The target was Spore-associated protein A: MPQFKRLGSVAAVVGMTAAGMIATTGTAQAASYNGGCGSGYSVIGSKDVGDGTAYITYNSSNGYNCVVTVSDTPGTAMYLDARLRIHRTDAVWKANEYDAGTFKYYAGPVYIKAVDTCVDYGGSAGNASYIQINYGVHCG

The starting binder was a nanobody, numbered sequentially along its chain: QLQLVESGGGLVQAGGSLRLSCTASGSTGFMGWFRQGPGKEREFVAVINVGSGVIYYVDSVKGRFTISRDNAKNTLYLQMNSLKSEDTAVYYCAAIDRESGIRWYWGKGTRVTVSS

The predicted pose of the binder on its target:
């Protein structure tokens, strides 16, 4: 089975998916989680990061967290940034702790194993000078 | 639409090695391998961010499996060493296309059976 059949409950939000926008004008919609972390990940939190939303997800089978940042204006290229790391106090983000660039839909996925461990997560949508992070969250 | 074609699965004894290949028909943002063992849900095994080169592995395969990519051929490889019976699964190549907004595309899968 190569399809996203397990996402049946997610499909119930068809009016909110970027690909499913109805013929009415393409007004900006609040982003919803797009399944970008792959099978087995469920949303455990979110953060408004400007013109989009960073979603943190968790896979209880393997203990991995994953973040994607989803644009409010799918199809329009903008700066998007998704970030996730084990909680710490320094300001430096390692290369494997973020995905950033000019994208049309989303940034990420970014994965880290964090069983019973606090993480920092967030990102940006639309403004590279506005990296917005929830520090020390989802500790268990 | 993105097409993914896997090969390289087979029967192998524990401790042995296999190399999986996956060729993509177009550009990708991320590529990787997921697997589904008997009675289990599909889980990520190894994923590479094609743009940055960042690689993620699930802990159970670290040090034994190596993901790599030939950009010129749009081909992803998974070198699987020191195979264990727990690695028995159907292995799926998967990819994200950032240009169309589609989430994960999936290959048909290739079966790996590790016998003791």
């Amino acid at each position: 089975m190569p399809q996203f059949k397990r996402l049946g409950s997610v499909a119930a939000v068809v009016g909110m998916t970027a690909a499913g926008m109805i013929a009415t004008t393409g007004t900006a919609q609040a982003a919803s989680y797009n399944g970008g972390c792959g099978s087995g990940y469920s949303v455990i939190g979110s953060k408004d990061v400007g013109d989009g939303t960073a979603y943190i997800t968790y896979n209880s089978s393997n203990g991995y967290n994953c973040v994607v940042t989803v644009s409010d204006t799918p199809g329009t290229a903008m700066y998007l940034d998704a970030r996730l790391r084990i909680h710490r106090t320094d300001a430096v983000w390692k290369a494997n702790e973020y995905d950033a660039g000019t994208f049309k839909y989303y940034a990420g996925p970014v994965y880290i194993k964090a069983v019973d461990t606090c993480v920092d997560y967030g990102g940006s949508a639309g403004n590279a000078s506005y990296i917005q992070i929830n520090y020390g969250v989802h500790c268990g | 639409q993105l097409q993914l074609v896997e090969s390289g699965g087979g029967l192998v004894q524990a401790g042995g090695s296999l190399r999986l290949s996956c060729t993509a028909s177009g550009s990708t943002g991320f590529m990787g391998w997921f697997r589904q063992g008997p009675g289990k849900e599909r889980e990520f095994v190894a994923v590479i961010n094609v743009g940055s080169g960042v690689i993620y592995y699930v802990d159970s395969v670290k040090g034994r499996f190596t993901i790599s990519r030939d950009n010129a051929k749009n081909t992803l490889y998974l070198q699987m060493n020191s195979l264990k019976s727990e690695d028995t699964a159907v292995y799926y190549c998967a990819a994200i296309d950032r240009e169309s907004g589609i989430r994960w595309y999936w290959g048909k899968g290739t079966r790996v059976t590790v016998s003791s």

All structures and effects on binding were computed by a predictive model rather than measured.

In the first trial, R98F in the starting binder was predicted to be severely damaging. Binder R98 had formed a salt bridge with target D99 while resting against target F103, and with phenylalanine there the binder could not be placed reliably. An aromatic ring cannot pair with a carboxylate as arginine does, which may account for the loss.

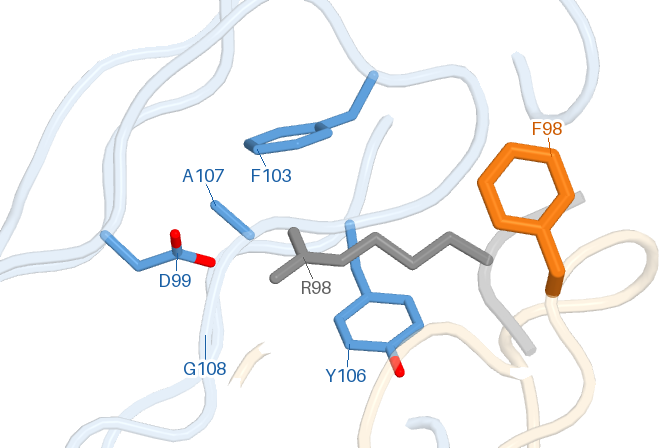
R98F near target D99, F103 and Y106, with the old side chain in gray, the new one in orange and target residues in blue. Throughout, dashed lines are the polar contacts of just the one model drawn; the text goes by what most predictions agree on, which may be fewer bonds.

The substitution W104I, also made in the starting design, was predicted to be highly damaging. Binder W104 had lain against target G36 and G38 and hydrogen-bonded to the G36 backbone; the variant had no dependable binding mode. Glycines leave the main chain exposed, and a flat indole with an NH donor probably suited that surface better than a branched aliphatic group.

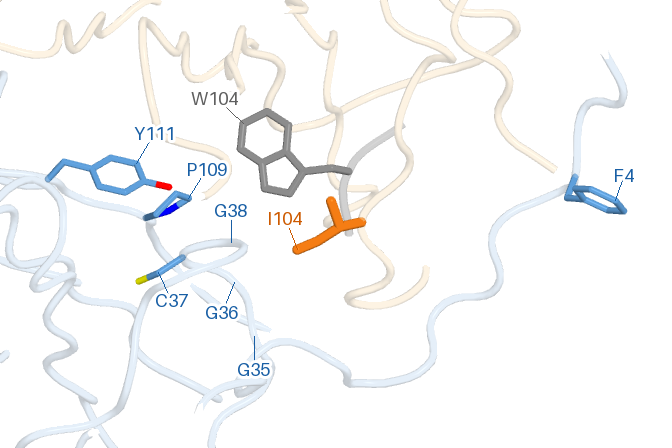
W104I beside target G35, G36, C37 and G38.

Trial 3 tested R98K, which was predicted to be damaging. Lysine retained the positive charge that arginine had presented to target D99, yet the modelled complex became uncertain. Charge alone therefore seemed insufficient, perhaps because lysine lacks the planar guanidinium group that can both engage a carboxylate and lie against a ring such as target F103.

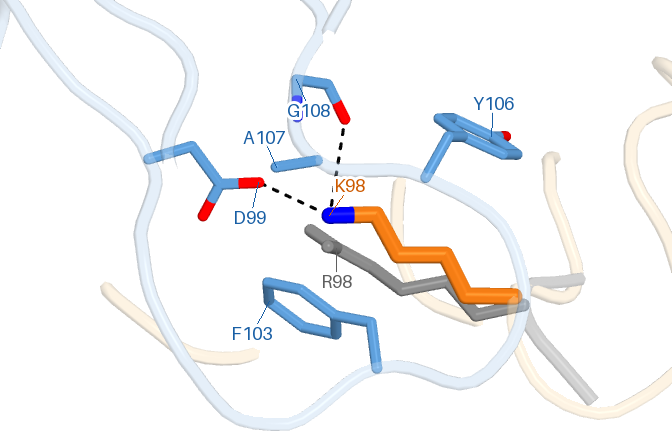
R98K with target D99, F103 and Y106.

I96V was predicted to be tolerated, leaving binding essentially unchanged. Binder I96 had rested on target Y106 and P109, whereas the shorter valine only grazed Y106. Elsewhere, binder R98 gained a hydrogen bond to the backbone of target G108, possibly offsetting the reduced packing. The substitution was not kept, and the starting design remained the current lead.

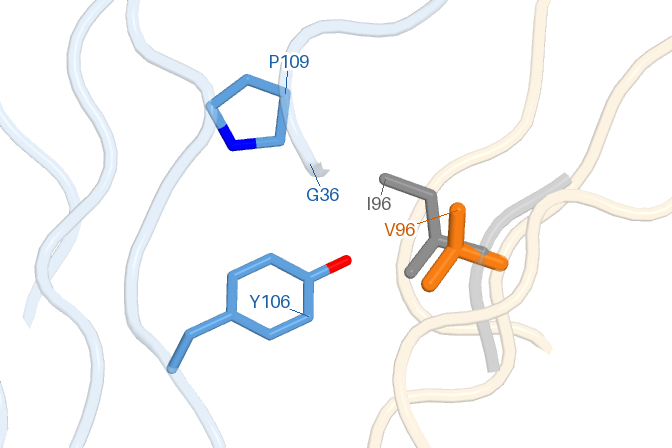
I96V among target G36, Y106 and P109.

For E99Y, the predicted effect was damaging. Binder E99 had formed a salt bridge with target K104, while tyrosine made only glancing contact with target T102, K104 and Y105. The substitution appeared to give up a charge pair without seating the ring well enough to compensate.

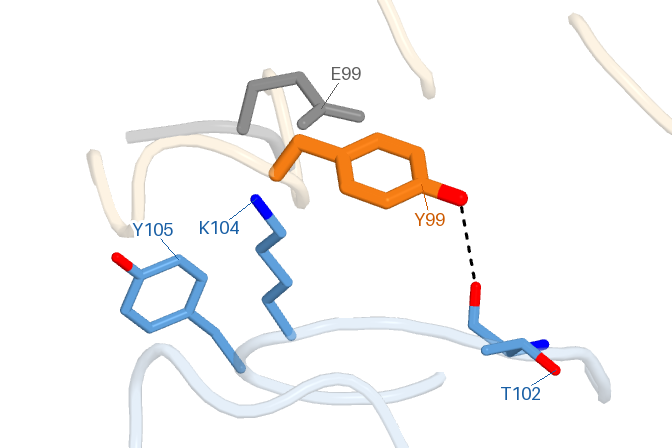
E99Y alongside target T102, K104 and Y105.

In trial 6, I96L was predicted to be strongly advantageous. Leucine lay against target Y106 and P109, just as isoleucine had, and the new contacts arose elsewhere: the backbone of binder D97 hydrogen-bonded to target Y106, and binder I102 met target N34. Moving the side-chain branch away from the backbone may have let the binder loop settle more closely while preserving hydrophobic contact. This variant became the current lead.

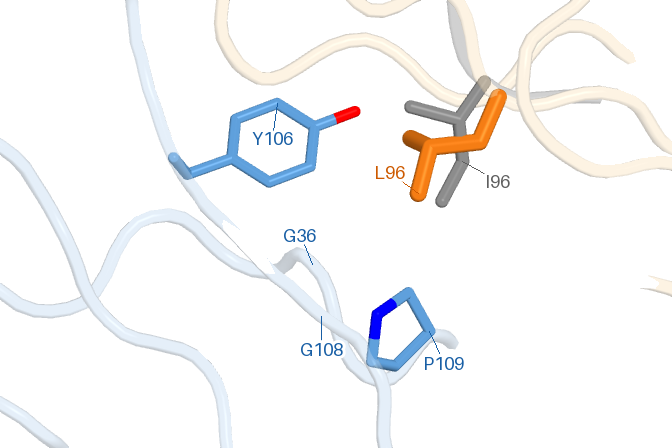
I96L among target G36, Y106, G108 and P109.

The combination G101R+I102R+R103P, added to I96L, was predicted to be advantageous. Binder R101 packed against target Y105, which glycine had only brushed, while R102 gave up the isoleucine's contact with target N34 and just reached Y106. Binder R103 had held no consistent contact, but P103 sat on target G35 and G36 and made a backbone hydrogen bond to Y106. Binder F30 and W104 also gained packing against target D99 and G36, respectively. Proline may have steadied the loop, although no substitution could be credited individually. All three were carried forward.

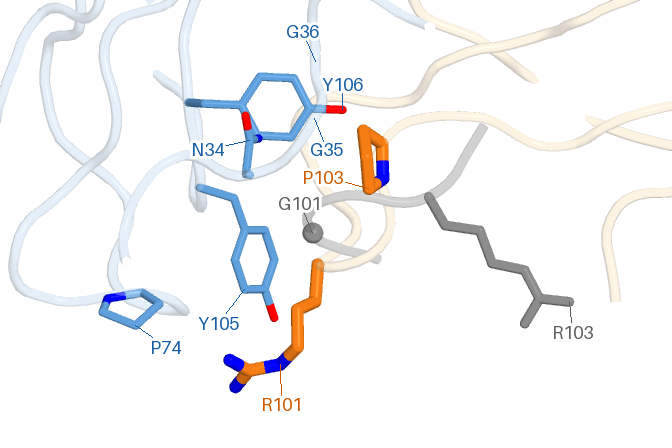
R103P and G101R with target N34, G35, G36, Y105 and Y106.

Made in this new lead, F30R was predicted to be severely damaging. The binder's phenylalanine had covered target D99, G108 and P109, and its replacement left no credible docked arrangement. Although the nearby aspartate offered a potential partner for arginine, this patch seemed to favor a broad nonpolar face.

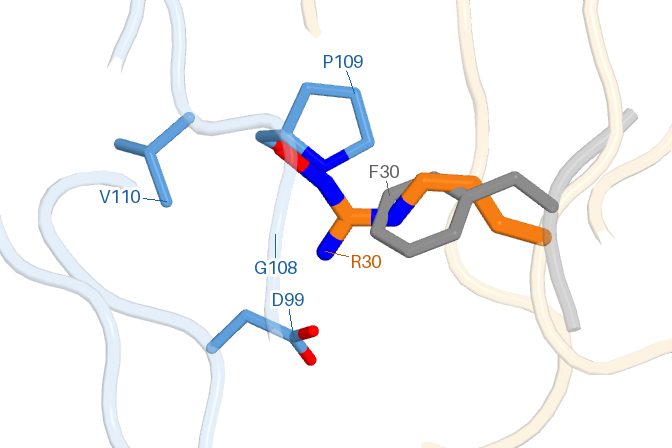
F30R next to target D99, G108, P109 and V110.

Trial 9 introduced R102L, with a predicted effect that was damaging. Binder R102 had only skimmed target Y106, and leucine made no persistent contact with the target. These sparse contacts did not explain the result, and arginine was retained.

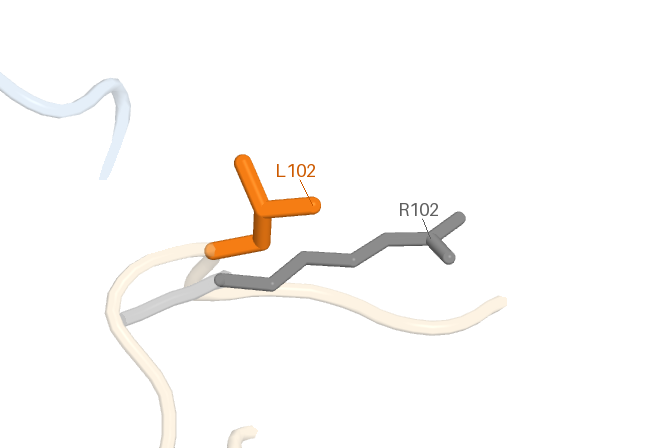
R102L, with no target residue near enough to be drawn.

P103D was predicted to be highly damaging. Binder P103 had rested on target G35 and G36 and hydrogen-bonded through its backbone to Y106, but aspartate maintained none of this. Binder D97 also lost its backbone hydrogen bond to target Y106, binder R101 left target Y105, and binder W104 shifted its packing from target G36 to P109. Such widespread changes suggested that proline helped hold the loop in shape.

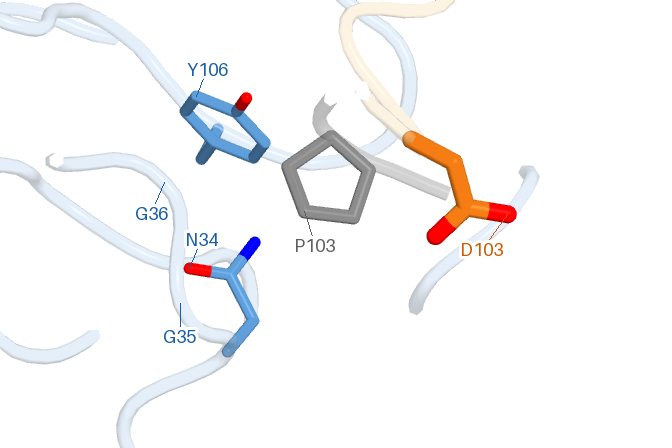
P103D beside target N34, G35, G36 and Y106.

In trial 11, the prediction for V54F was a severely damaging effect. Binder V54 had fitted against target A95 and N96, both in a helix, and with phenylalanine the binder's position became uncertain. The site probably had room for a small hydrophobic side chain but not for a bulky ring.

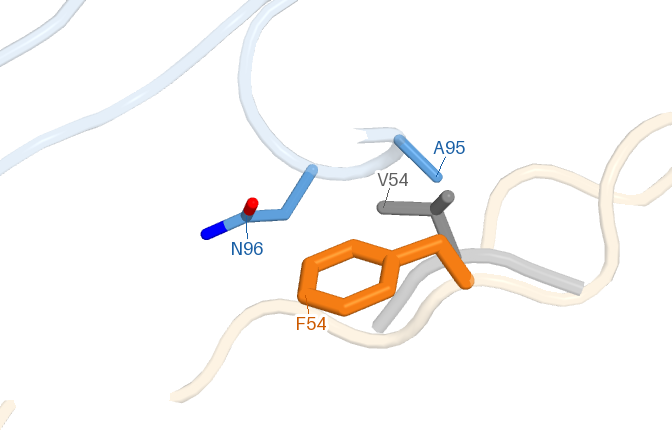
V54F next to target A95 and N96.

R98W was predicted to be highly damaging relative to the current lead. Tryptophan preserved the packing against target F103 and Y106 and added a hydrogen bond to the backbone of target G108. However, the salt bridge to target D99 and the main-chain hydrogen bond with target Y105 disappeared, as did the contact of binder F30 with D99. Aromatic packing apparently could not replace the arginine's polar interactions.

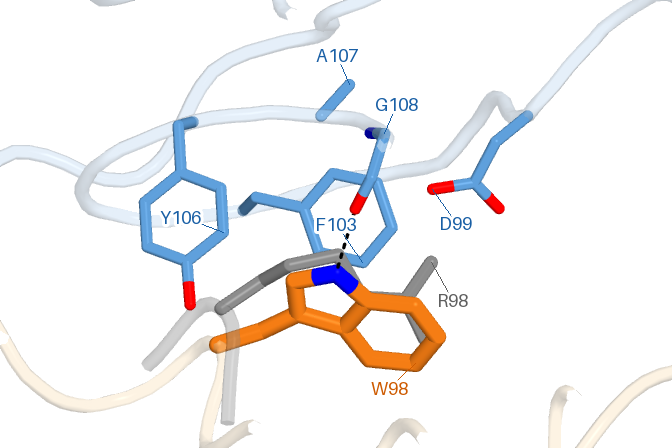
R98W with target D99, F103, Y106 and G108.

Trial 13 tested S100E, which was predicted to be advantageous. Serine and glutamate both made only marginal contact with target Y105 and Y106, so direct contacts did not explain the gain. Nearby, binder R98 added packing against target D99 and binder E99 hydrogen-bonded to the backbone of target K104, while binder D97 lost its backbone bond to target Y106. The effect may have come from a small adjustment of the loop. S100E was incorporated into the current lead.

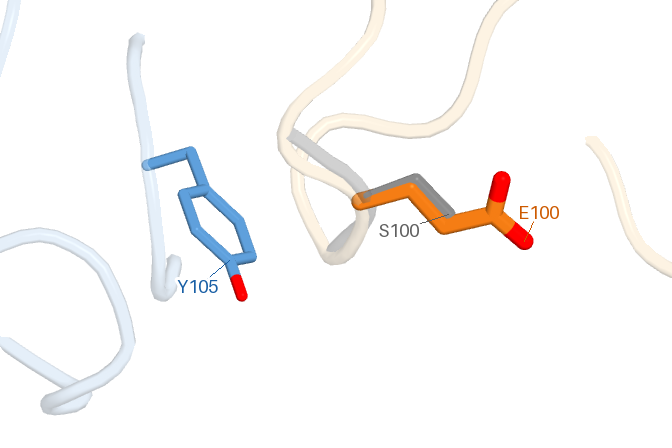
S100E near target Y105.

On that background, Y56E was predicted to be severely damaging. Binder Y56 had hydrogen-bonded to the backbone of target N96 and lain across N96, V110 and Y111, whereas glutamate scarcely reached N96 and Y111. Binder R98 also lost its packing against target D99 and Y106 and its main-chain bond with Y105, although binder E99 gained a salt bridge to target K104. Glutamate offers neither a ring nor a hydroxyl donor, and either absence could have contributed.

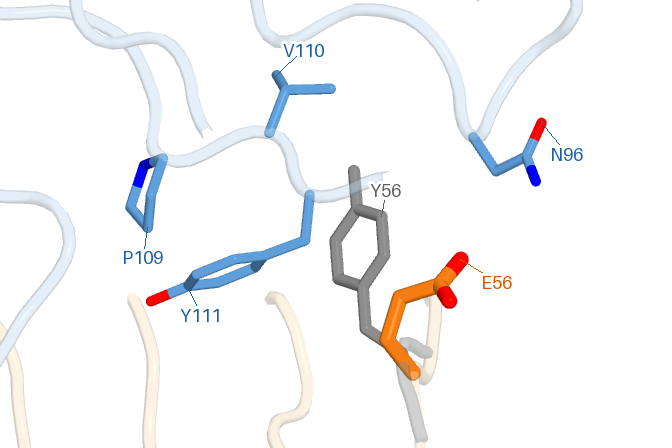
Y56E among target N96, P109, V110 and Y111.

A highly damaging effect was predicted for the binder substitution W104K. Tryptophan had rested on target G36 and hydrogen-bonded to its backbone, and the lysine variant yielded no trustworthy complex. Because lysine can also donate hydrogen bonds, this result and W104I together suggested that neither a donor nor hydrophobicity sufficed without the flat indole.

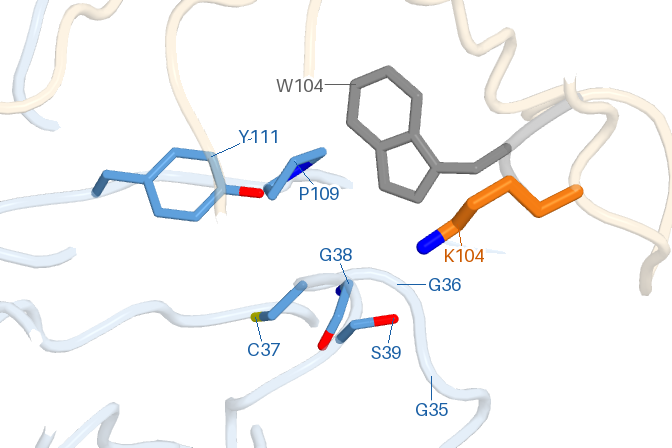
W104K beside the target loop from G35 to S39, with target P109 and Y111.

In trial 16, L96D was predicted to be severely damaging. Aspartate replaced the leucine's packing against target Y106 with a hydrogen bond. Binder R98 lost its packing against target D99 and its main-chain bond with Y105, binder E99 exchanged its hydrogen bond to the target K104 backbone for a salt bridge, and binder F34 gained contact with target G38. The new interactions probably did not repay the cost of placing a charge in a largely nonpolar site.

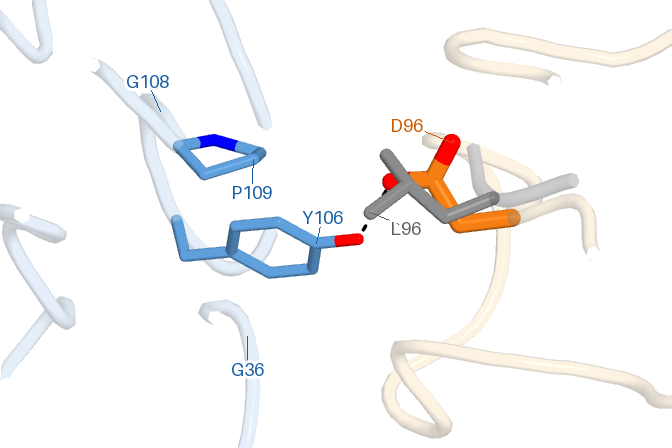
L96D among target G36, Y106, G108 and P109.

R98M was predicted to be highly damaging. Binder R98 had engaged target D99, F103, Y105 and Y106, but methionine formed no lasting contact. Binder Y56 also lost its packing against target V110, binder P103 its packing against target G36, and binder E99 its bond to the target K104 backbone. A long, flexible side chain without the guanidinium group seemed unable to anchor this region.

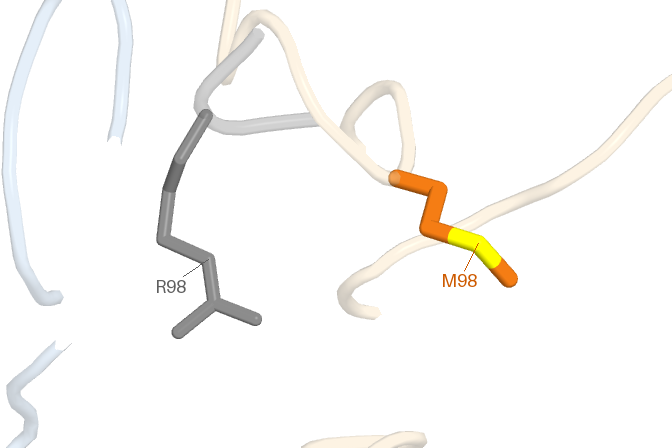
R98M, with the old binder laid onto the new pose and no target residue near enough to be drawn.

Trial 18 introduced F30I, which was predicted to be damaging. Binder F30 had spanned target D99, G108 and P109, whereas isoleucine only brushed G108 and P109. Packing was also lost between binder R98 and target D99 and between binder P103 and target G36. Taken with F30R, this suggested that the position needed the ring's breadth as well as its nonpolar character.

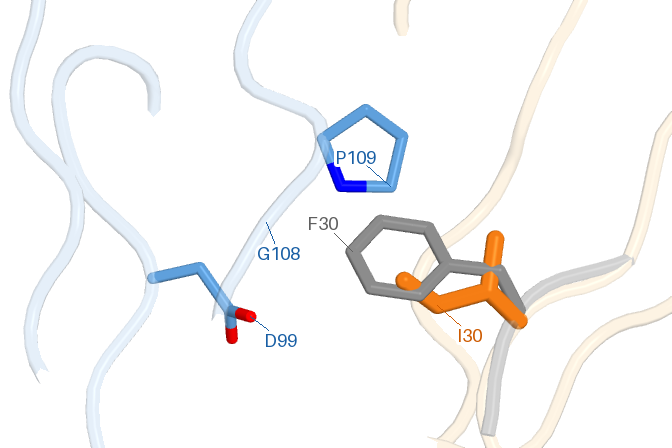
F30I next to target D99, G108 and P109.

The best design overall carried I96L+S100E+G101R+I102R+R103P and was predicted to bind far better than the starting nanobody: QLQLVESGGGLVQAGGSLRLSCTASGSTGFMGWFRQGPGKEREFVAVINVGSGVIYYVDSVKGRFTISRDNAKNTLYLQMNSLKSEDTAVYYCAALDREERRPWYWGKGTRVTVSS

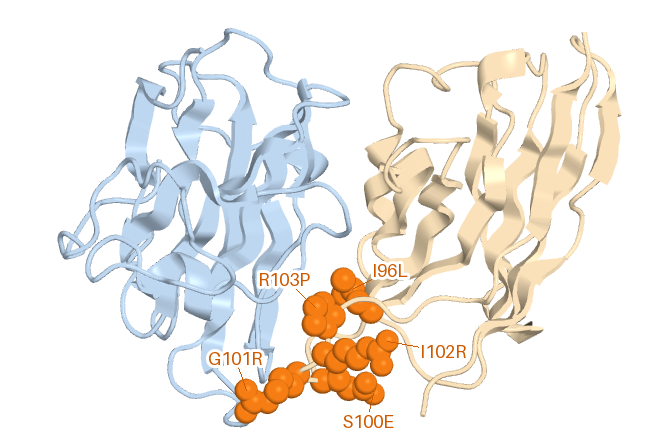
The whole final complex, with the target in pale blue, the binder in pale orange and the side chains that differ from the start as orange spheres.

The predictions favored a binder that kept its original anchors and refined the loop from position 96 to 103. Arginine was preferred at binder position 98, where it paired with target D99 and lay against F103 and Y106; lysine was damaging there, and phenylalanine, tryptophan and methionine more so. Aromatic side chains were favored at binder F30, over target D99, G108 and P109; at binder Y56, across target N96, V110 and Y111; and at binder W104, on the exposed backbone of target G36. Binder position 96 did best with leucine against target Y106, position 54 with a compact valine against the target helix, and position 99 with glutamate beside target K104. Proline suited binder position 103, facing the target's glycine-rich loop.

Charged residues were also favored at binder positions 100 and 102, for reasons the direct contacts left unclear, while binder R101 rested on target Y105 but was never tested alone. In the confidently modelled final interface, binder F44, Y57, V58 and D59 gathered around target Y64, binder D59 paired with target K113, and binder N49 hydrogen-bonded to target D99, although none of these positions was varied. The predictions argued against replacing the aromatic anchors with charged or aliphatic residues, placing aspartate at binder position 96 or 103, putting a bulky ring at position 54, or exchanging R98 even for another positive residue.